Designing a minibinder against a cyclic-phosphate processing Receiver domain

The starting design is a 72-residue minibinder that lays its first strand alongside a strand of its target, a cyclic-phosphate processing Receiver domain-containing protein from unclassified Deltaproteobacteria. All structures here are computed, so every effect on binding is a prediction rather than a measurement.

Target: MLSQLDAMPGGCVFDDFNSQEEQPSILALEDEDYRIGVFEEMFAPHTVVATDFVPEFLKLAERGSWRLILMDHDLSTEADAITGVDASIYLADPEGAAFAASSHTPIVVHSLNLPAAGEMLKCLWTWEGPLIRVPFHRLPEYGSWLMSLIG

Starting design: PSIEVVMVIINNPGGDRYLSVTFEDEDGERLRFSPKAYISPEKLVRLFINPKELLEELPDEAPEDYIWEEEQ

Residues numbered above 100 belong to the target, and all others to the binder. V8 and I10 make backbone hydrogen bonds with R133 and L131, pairing the two strands. On one side, M7, I9 and W68 gather around the target's W145. On the other, the binder's first helix rests against a target helix: P41, L44 and V45 cover the area around K122 and W125, and F48 lies among L114, G118, L121 and R133. Nearby, R17 holds the backbone of W125. Salt bridges join E4 and E24 to R138, R30 to E141, and E42 to K122.

Each variant is built on the best design so far, called the parent, and compared with it.

V6P+I9V+P41I is predicted to be tolerated, with no gain to displace the parent. Position 6 still touches R138, position 9 W145, and position 41 K122 and W125. All three remain nonpolar, which may be enough to preserve their packing.

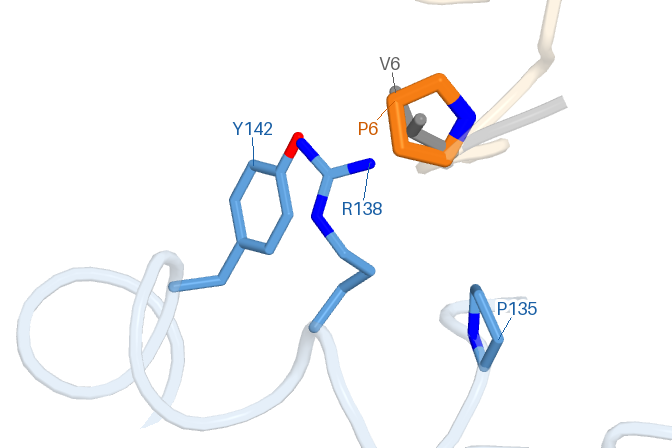
V6P beside the target's P135, R138 and Y142, with the old side chain gray, the new one orange and target residues blue. Dashes in these pictures mark polar contacts in a single prediction; only those that persist from model to model count as bonds in the text.

E24R+F48T is predicted to bind far worse, and the model cannot place it reliably. Arginine at 24 would repel R138, its former salt-bridge partner, while threonine is too small to cover the surface that F48 spans from L114 to L121. Either change could be responsible.

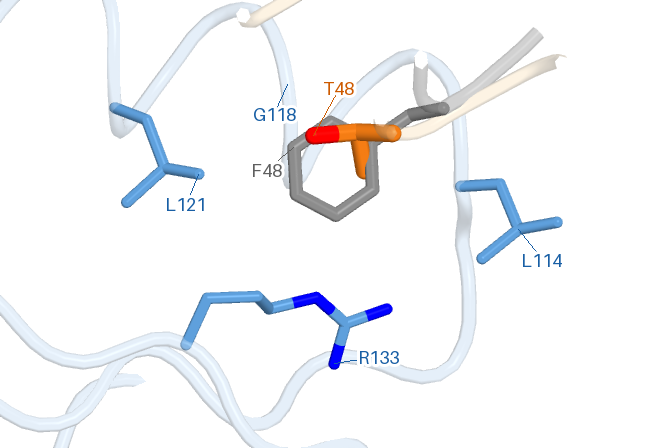
F48T with the target's L114, G118, L121 and R133.

With M7L+I9F+Y38S+E70Q, computed binding goes up, and this variant becomes the parent. L7 keeps Y142 and W145 but lets go of V134, while the larger F9 reaches I132 as well as W145. Position 38 gives up a faint contact with W125, and 70 has no lasting contact either way. Better hydrophobic packing along the strand is plausible, though no single change can take the credit.

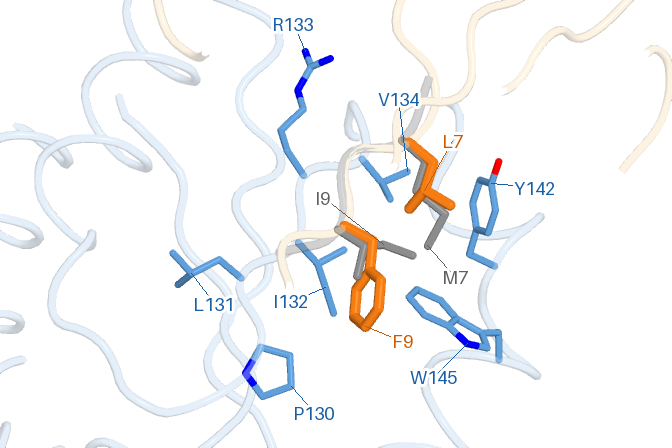
M7L and I9F near the target's I132, V134, Y142 and W145.

Predicted affinity is much lower for E4R+R30Y+I39Y, whose placement is uncertain. In the parent, E4 bonds to H137 and R138, so arginine would bring repulsion where there was attraction. Tyrosine at 30 cannot form the salt bridge to E141, and at 39 it may crowd W125.

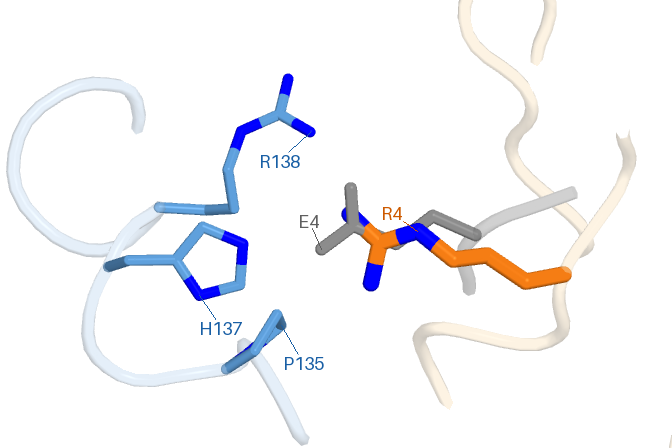
E4R, laid onto the parent's pose, near the target's P135, H137 and R138.

R30H+E42F+L44F is predicted to be very damaging and yields no dependable complex. Histidine is shorter than arginine and mostly neutral, a poor partner for E141. A rigid ring at 44 may not fit where leucine meets L121 and W125. E42 only grazes K122 in this parent, so it has little contact to lose.

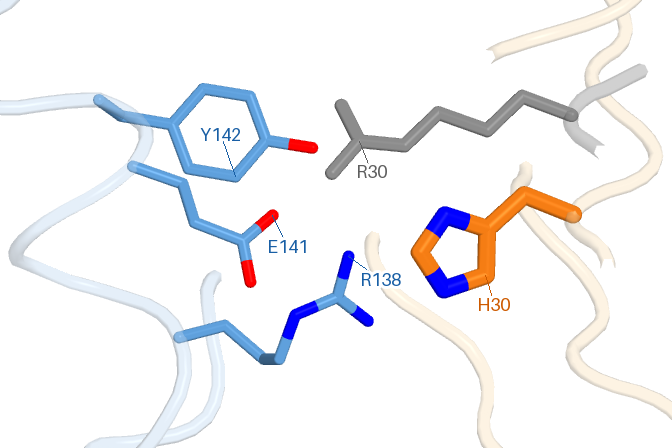
R30H with the target's R138, E141 and Y142.

Computed binding goes down sharply with E4L+V5S+I10F+L44A, and no clear binding position emerges. Leucine cannot make E4's polar bonds, and serine may loosen the strand where V5 hydrogen-bonds to R133. Around W125, bulk is added at 10 and removed at 44, so several parts of the interface are disturbed at once.

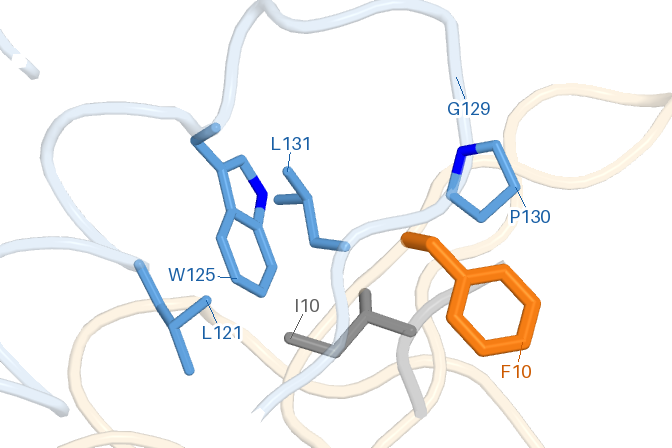
I10F, overlaid on the parent's pose, near the target's L121, W125 and L131.

V6F+I39L+L44I+F48Q is also predicted to bind far worse, with no trustworthy pose. A polar glutamine replaces the ring that covers L114 and L121, making F48Q a natural suspect. However, phenylalanine at 6 could crowd R138 and Y142, and both 39 and 44 change shape against W125.

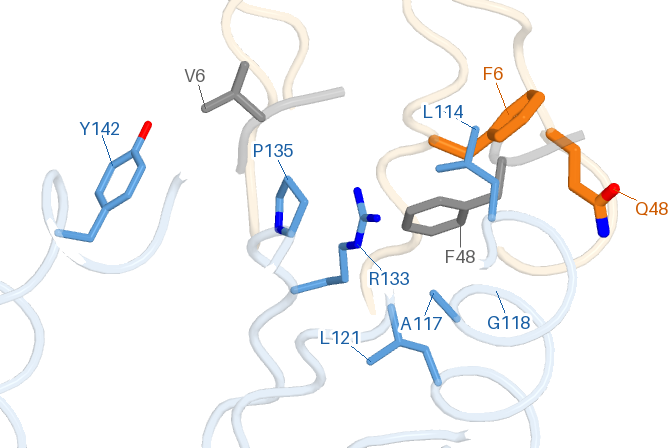
F48Q and V6F, laid onto the parent's pose, near the target's L114, L121, R133, P135 and Y142.

For V6I+R17K+R30E, predicted affinity is lower. I6 keeps valine's contacts with R138 and Y142. K17 still holds the backbone of W125 and W127, but loses arginine's contacts with G129 and L131. E30 gains a salt bridge to R138 while placing a negative charge near its former partner, E141. With opposite target charges side by side, a charge reversal exchanges one attraction and one repulsion for another pair.

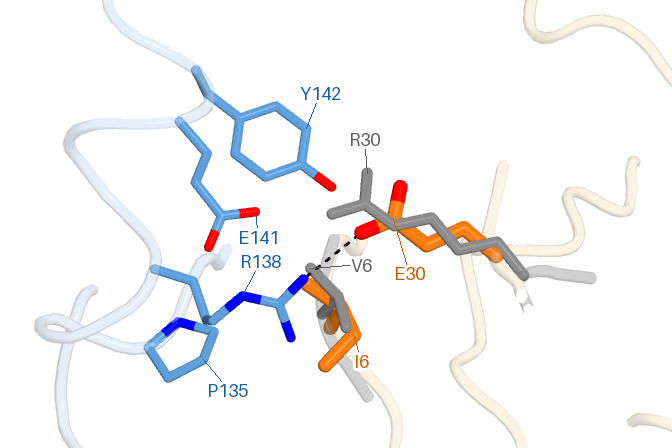
V6I and R30E with the target's P135, R138, E141 and Y142.

I10V+R17T+V45S is predicted to be severely damaging. V10 loses both the packing on W125 and the backbone bond to L131, which it now only brushes. T17 makes no lasting contact, S45 merely skims E119 and K122, and L7 leaves W145. Shortening these side chains together appears to weaken the grip around W125 and unsettle the strand.

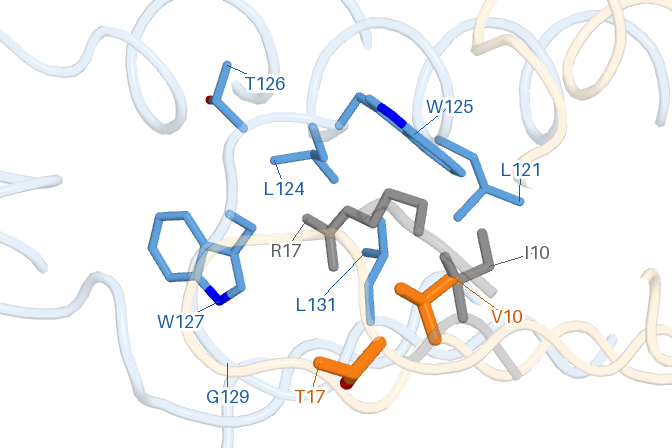
I10V and R17T near the target's L121, W125, W127, G129 and L131.

Predicted affinity is far lower for L7I+I10V+R17K+F48R, and its position on the target is unresolved. Arginine at 48 would put a charge on a mostly nonpolar patch, next to the positive R133. The other changes could alter packing at Y142, W145 and L131.

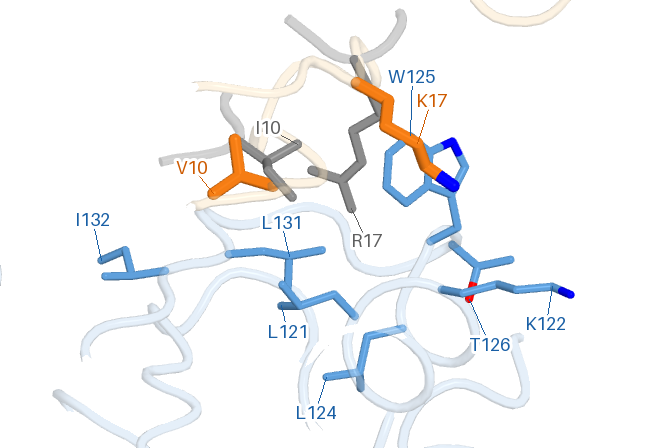
R17K and I10V, overlaid on the parent's pose, near the target's L121, W125 and L131.

F9V+L44I is predicted to bind better and becomes the new parent. V9 keeps W145 but loses I132, I44 meets L121 and W125 as leucine did, and L7 slips off W145. These contacts do not explain the gain, although valine's preference for strands might help. The result suggests that position 9 needs no ring, and that L44I was not the main problem in V6F+I39L+L44I+F48Q.

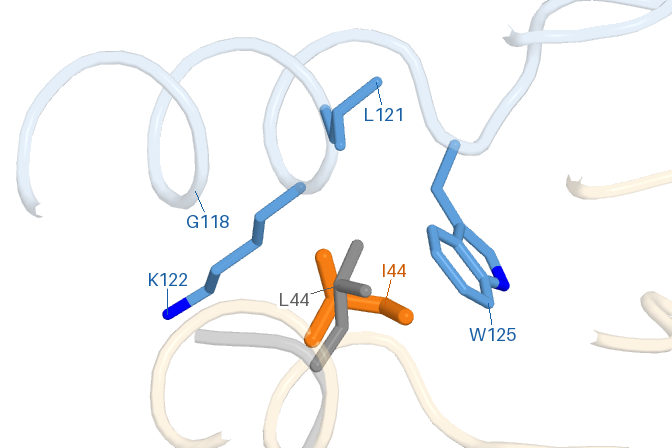
L44I with the target's G118, L121, K122 and W125.

V6I+R17K leaves computed binding about level, so the parent stays. I6 rests on R138, K17 again holds W125 and W127 without reaching G129 or L131, and L7 regains W145. Since this pair is predicted to be tolerated, R30E is the likely cause of the loss in V6I+R17K+R30E, though the parents differ.

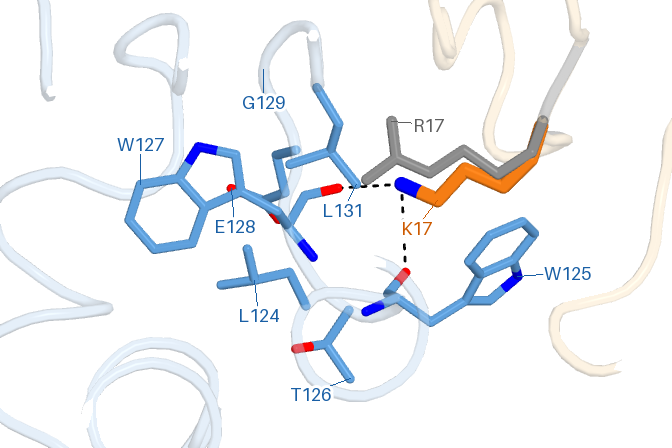
R17K near the target's W125, W127, G129 and L131.

With L7E+S40V, computed binding goes down steeply, and the model settles on no reliable arrangement. L7 packs against Y142, whereas S40 has only a glancing contact with W125. Burying glutamate beside aromatic rings would strip its charge of water, which makes L7E the likelier cause.

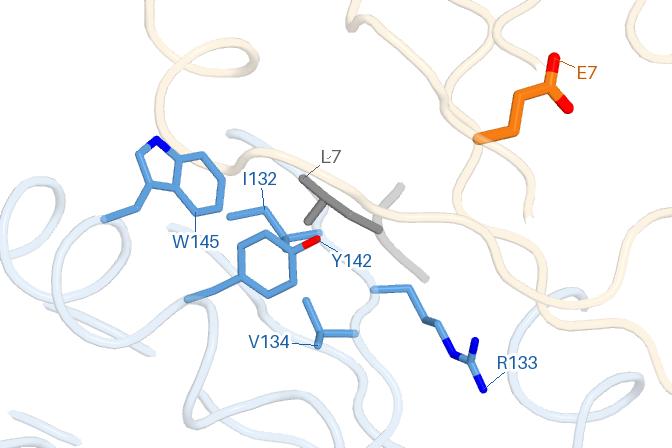
L7E, laid onto the parent's pose, near the target's V134, Y142 and W145.

V6P+N12K+P41I is predicted to bind worse. Positions 6 and 41 keep their partners, and K12 gains hydrogen bonds to the backbone of W125 and W127, but I39 loses W125 and I44 loses L121. V6P and P41I appeared earlier without a predicted penalty, so suspicion falls on N12K, whose new bonds may come at the expense of packing nearby.

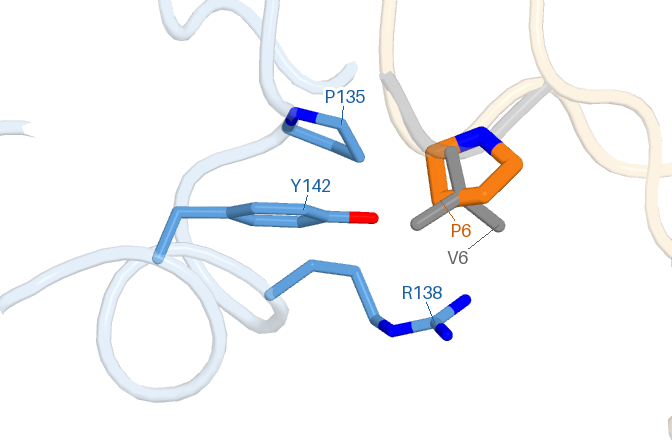
V6P with the target's P135, R138 and Y142.

L7I+I10M is predicted to be highly damaging, and its pose is in doubt. Both changes preserve hydrophobicity, yet isoleucine moves the branch closer to the backbone beside Y142, and methionine removes the branch beside W125 and L131. Shape seems to matter at one or both positions.

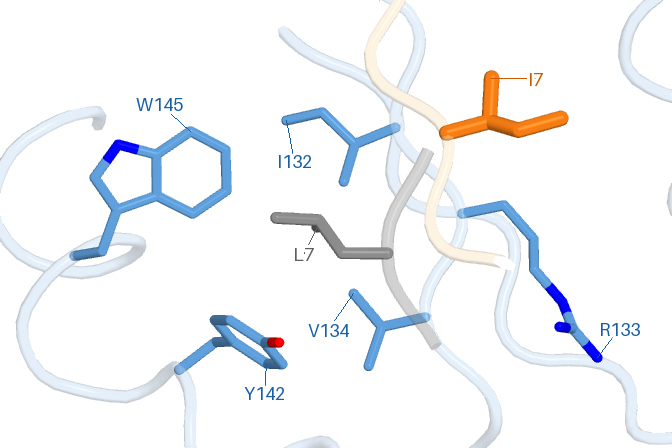
L7I, overlaid on the parent's pose, near the target's V134, Y142 and W145.

R17K+P41I+L55Y is predicted to be advantageous and is carried forward as the parent. K17 keeps the bonds to W125 and W127, I41 sits on K122 and W125 as proline did, and Y55, like leucine, has no steady contact with the target. Elsewhere, V5 gains L114, L7 regains W145 and N12 bonds to the backbone of W127, while V6 leaves R138, I10 stops packing on L131 and I44 leaves L121. R17K and P41I have each appeared in neutral variants, so the gain may come from their combination or indirectly from L55Y.

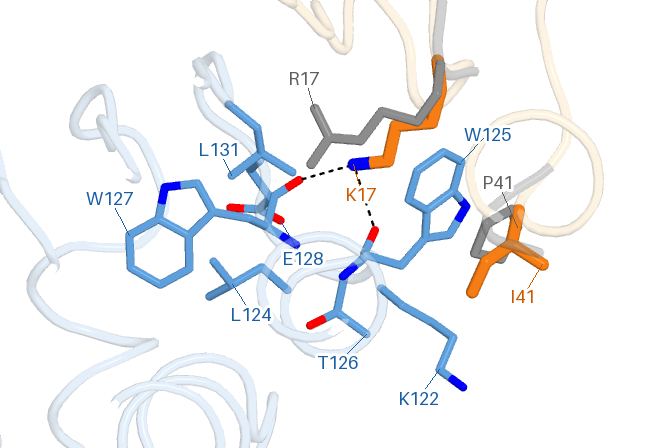
R17K and P41I with the target's K122, W125 and W127.

Predicted affinity is much lower for V5P+V8T+D27N+W68F, which cannot be placed with confidence. V5 and V8 both make backbone bonds involving R133, and proline, with no backbone NH and a restricted shape, could disrupt that pairing. Positions 27 and 68 have no steady target contact in this parent.

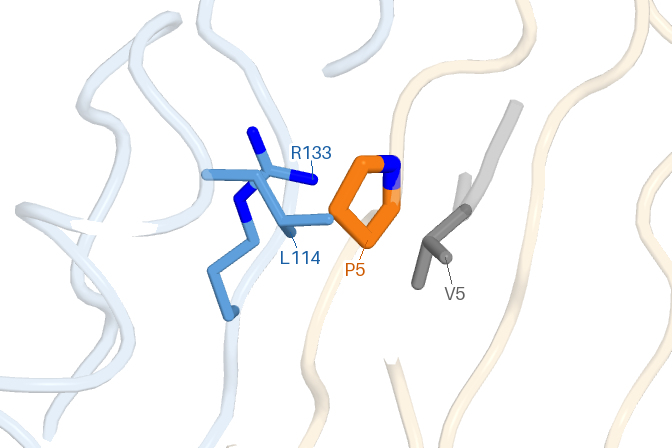
V5P, laid onto the parent's pose, near the target's L114 and R133.

N12K+A37K is predicted to bind worse. K12 forms a salt bridge with E128 but gives up asparagine's bond to the W127 backbone. Position 37 stays clear of the target, and V6 regains R138. Both variants containing N12K lose ground, which suggests that the compact asparagine suits this loop better, even when lysine finds new partners.

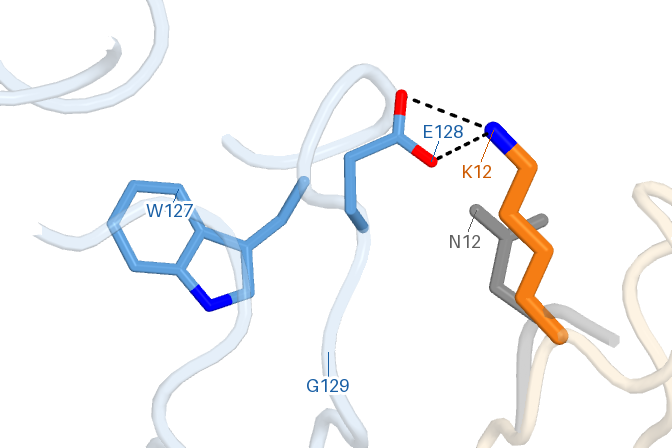
N12K with the target's W127, E128 and G129.

V5P+V6P+R30K sends computed binding far down and leaves the pose uncertain. Consecutive prolines probably distort the strand beside R133, and lysine may not reproduce R30's bonds to both E141 and Y142. V6P has appeared in a neutral variant, whereas both variants with V5P fare very poorly.

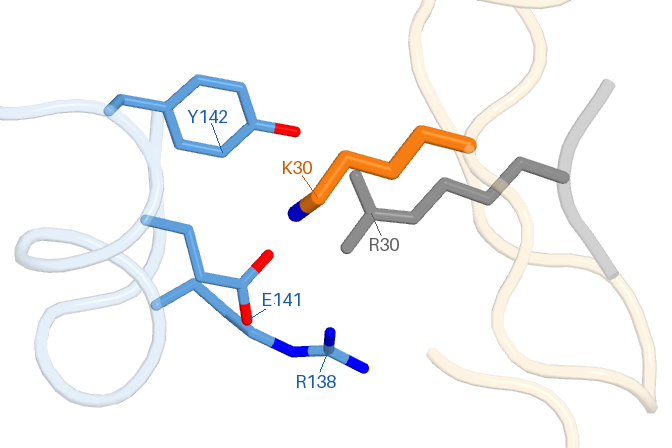
R30K, overlaid on the parent's pose, near the target's R138, E141 and Y142.

The best design overall is the one reached with R17K+P41I+L55Y. Relative to the start it carries M7L+I9V+R17K+Y38S+P41I+L44I+L55Y+E70Q. It is predicted to bind far better, and its interface is modelled with confidence.

Final design: PSIEVVLVVINNPGGDKYLSVTFEDEDGERLRFSPKASISIEKIVRLFINPKELYEELPDEAPEDYIWEQEQ

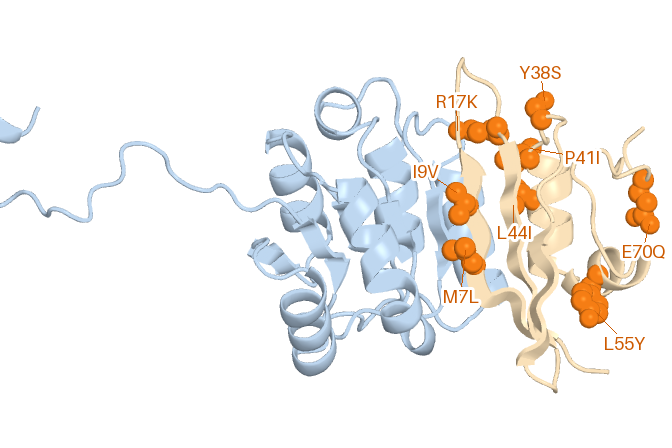
The final complex, with the target pale blue, the binder pale orange and side chains that differ from the start shown as orange spheres.

The predictions favor an intact binder strand paired with the target's L131 and R133, with valine at 5 and 8, leucine at 7 against Y142 and W145, a small nonpolar residue at 9 and isoleucine at 10. They favor aliphatic side chains at 39, 41, 44 and 45 around W125 and K122, and phenylalanine at 48 over L114 and L121. Among polar positions, they favor asparagine at 12 and lysine or arginine at 17 to hold the target's loop backbone, glutamates at 4 and 24 facing R138, and arginine at 30 facing E141. They disfavor proline at 5, charge at 7, lysine at 12, polar replacements for F48, reversed charges around R138 and shortened side chains around W125. Because the changes came in groups, each of these preferences is an inference.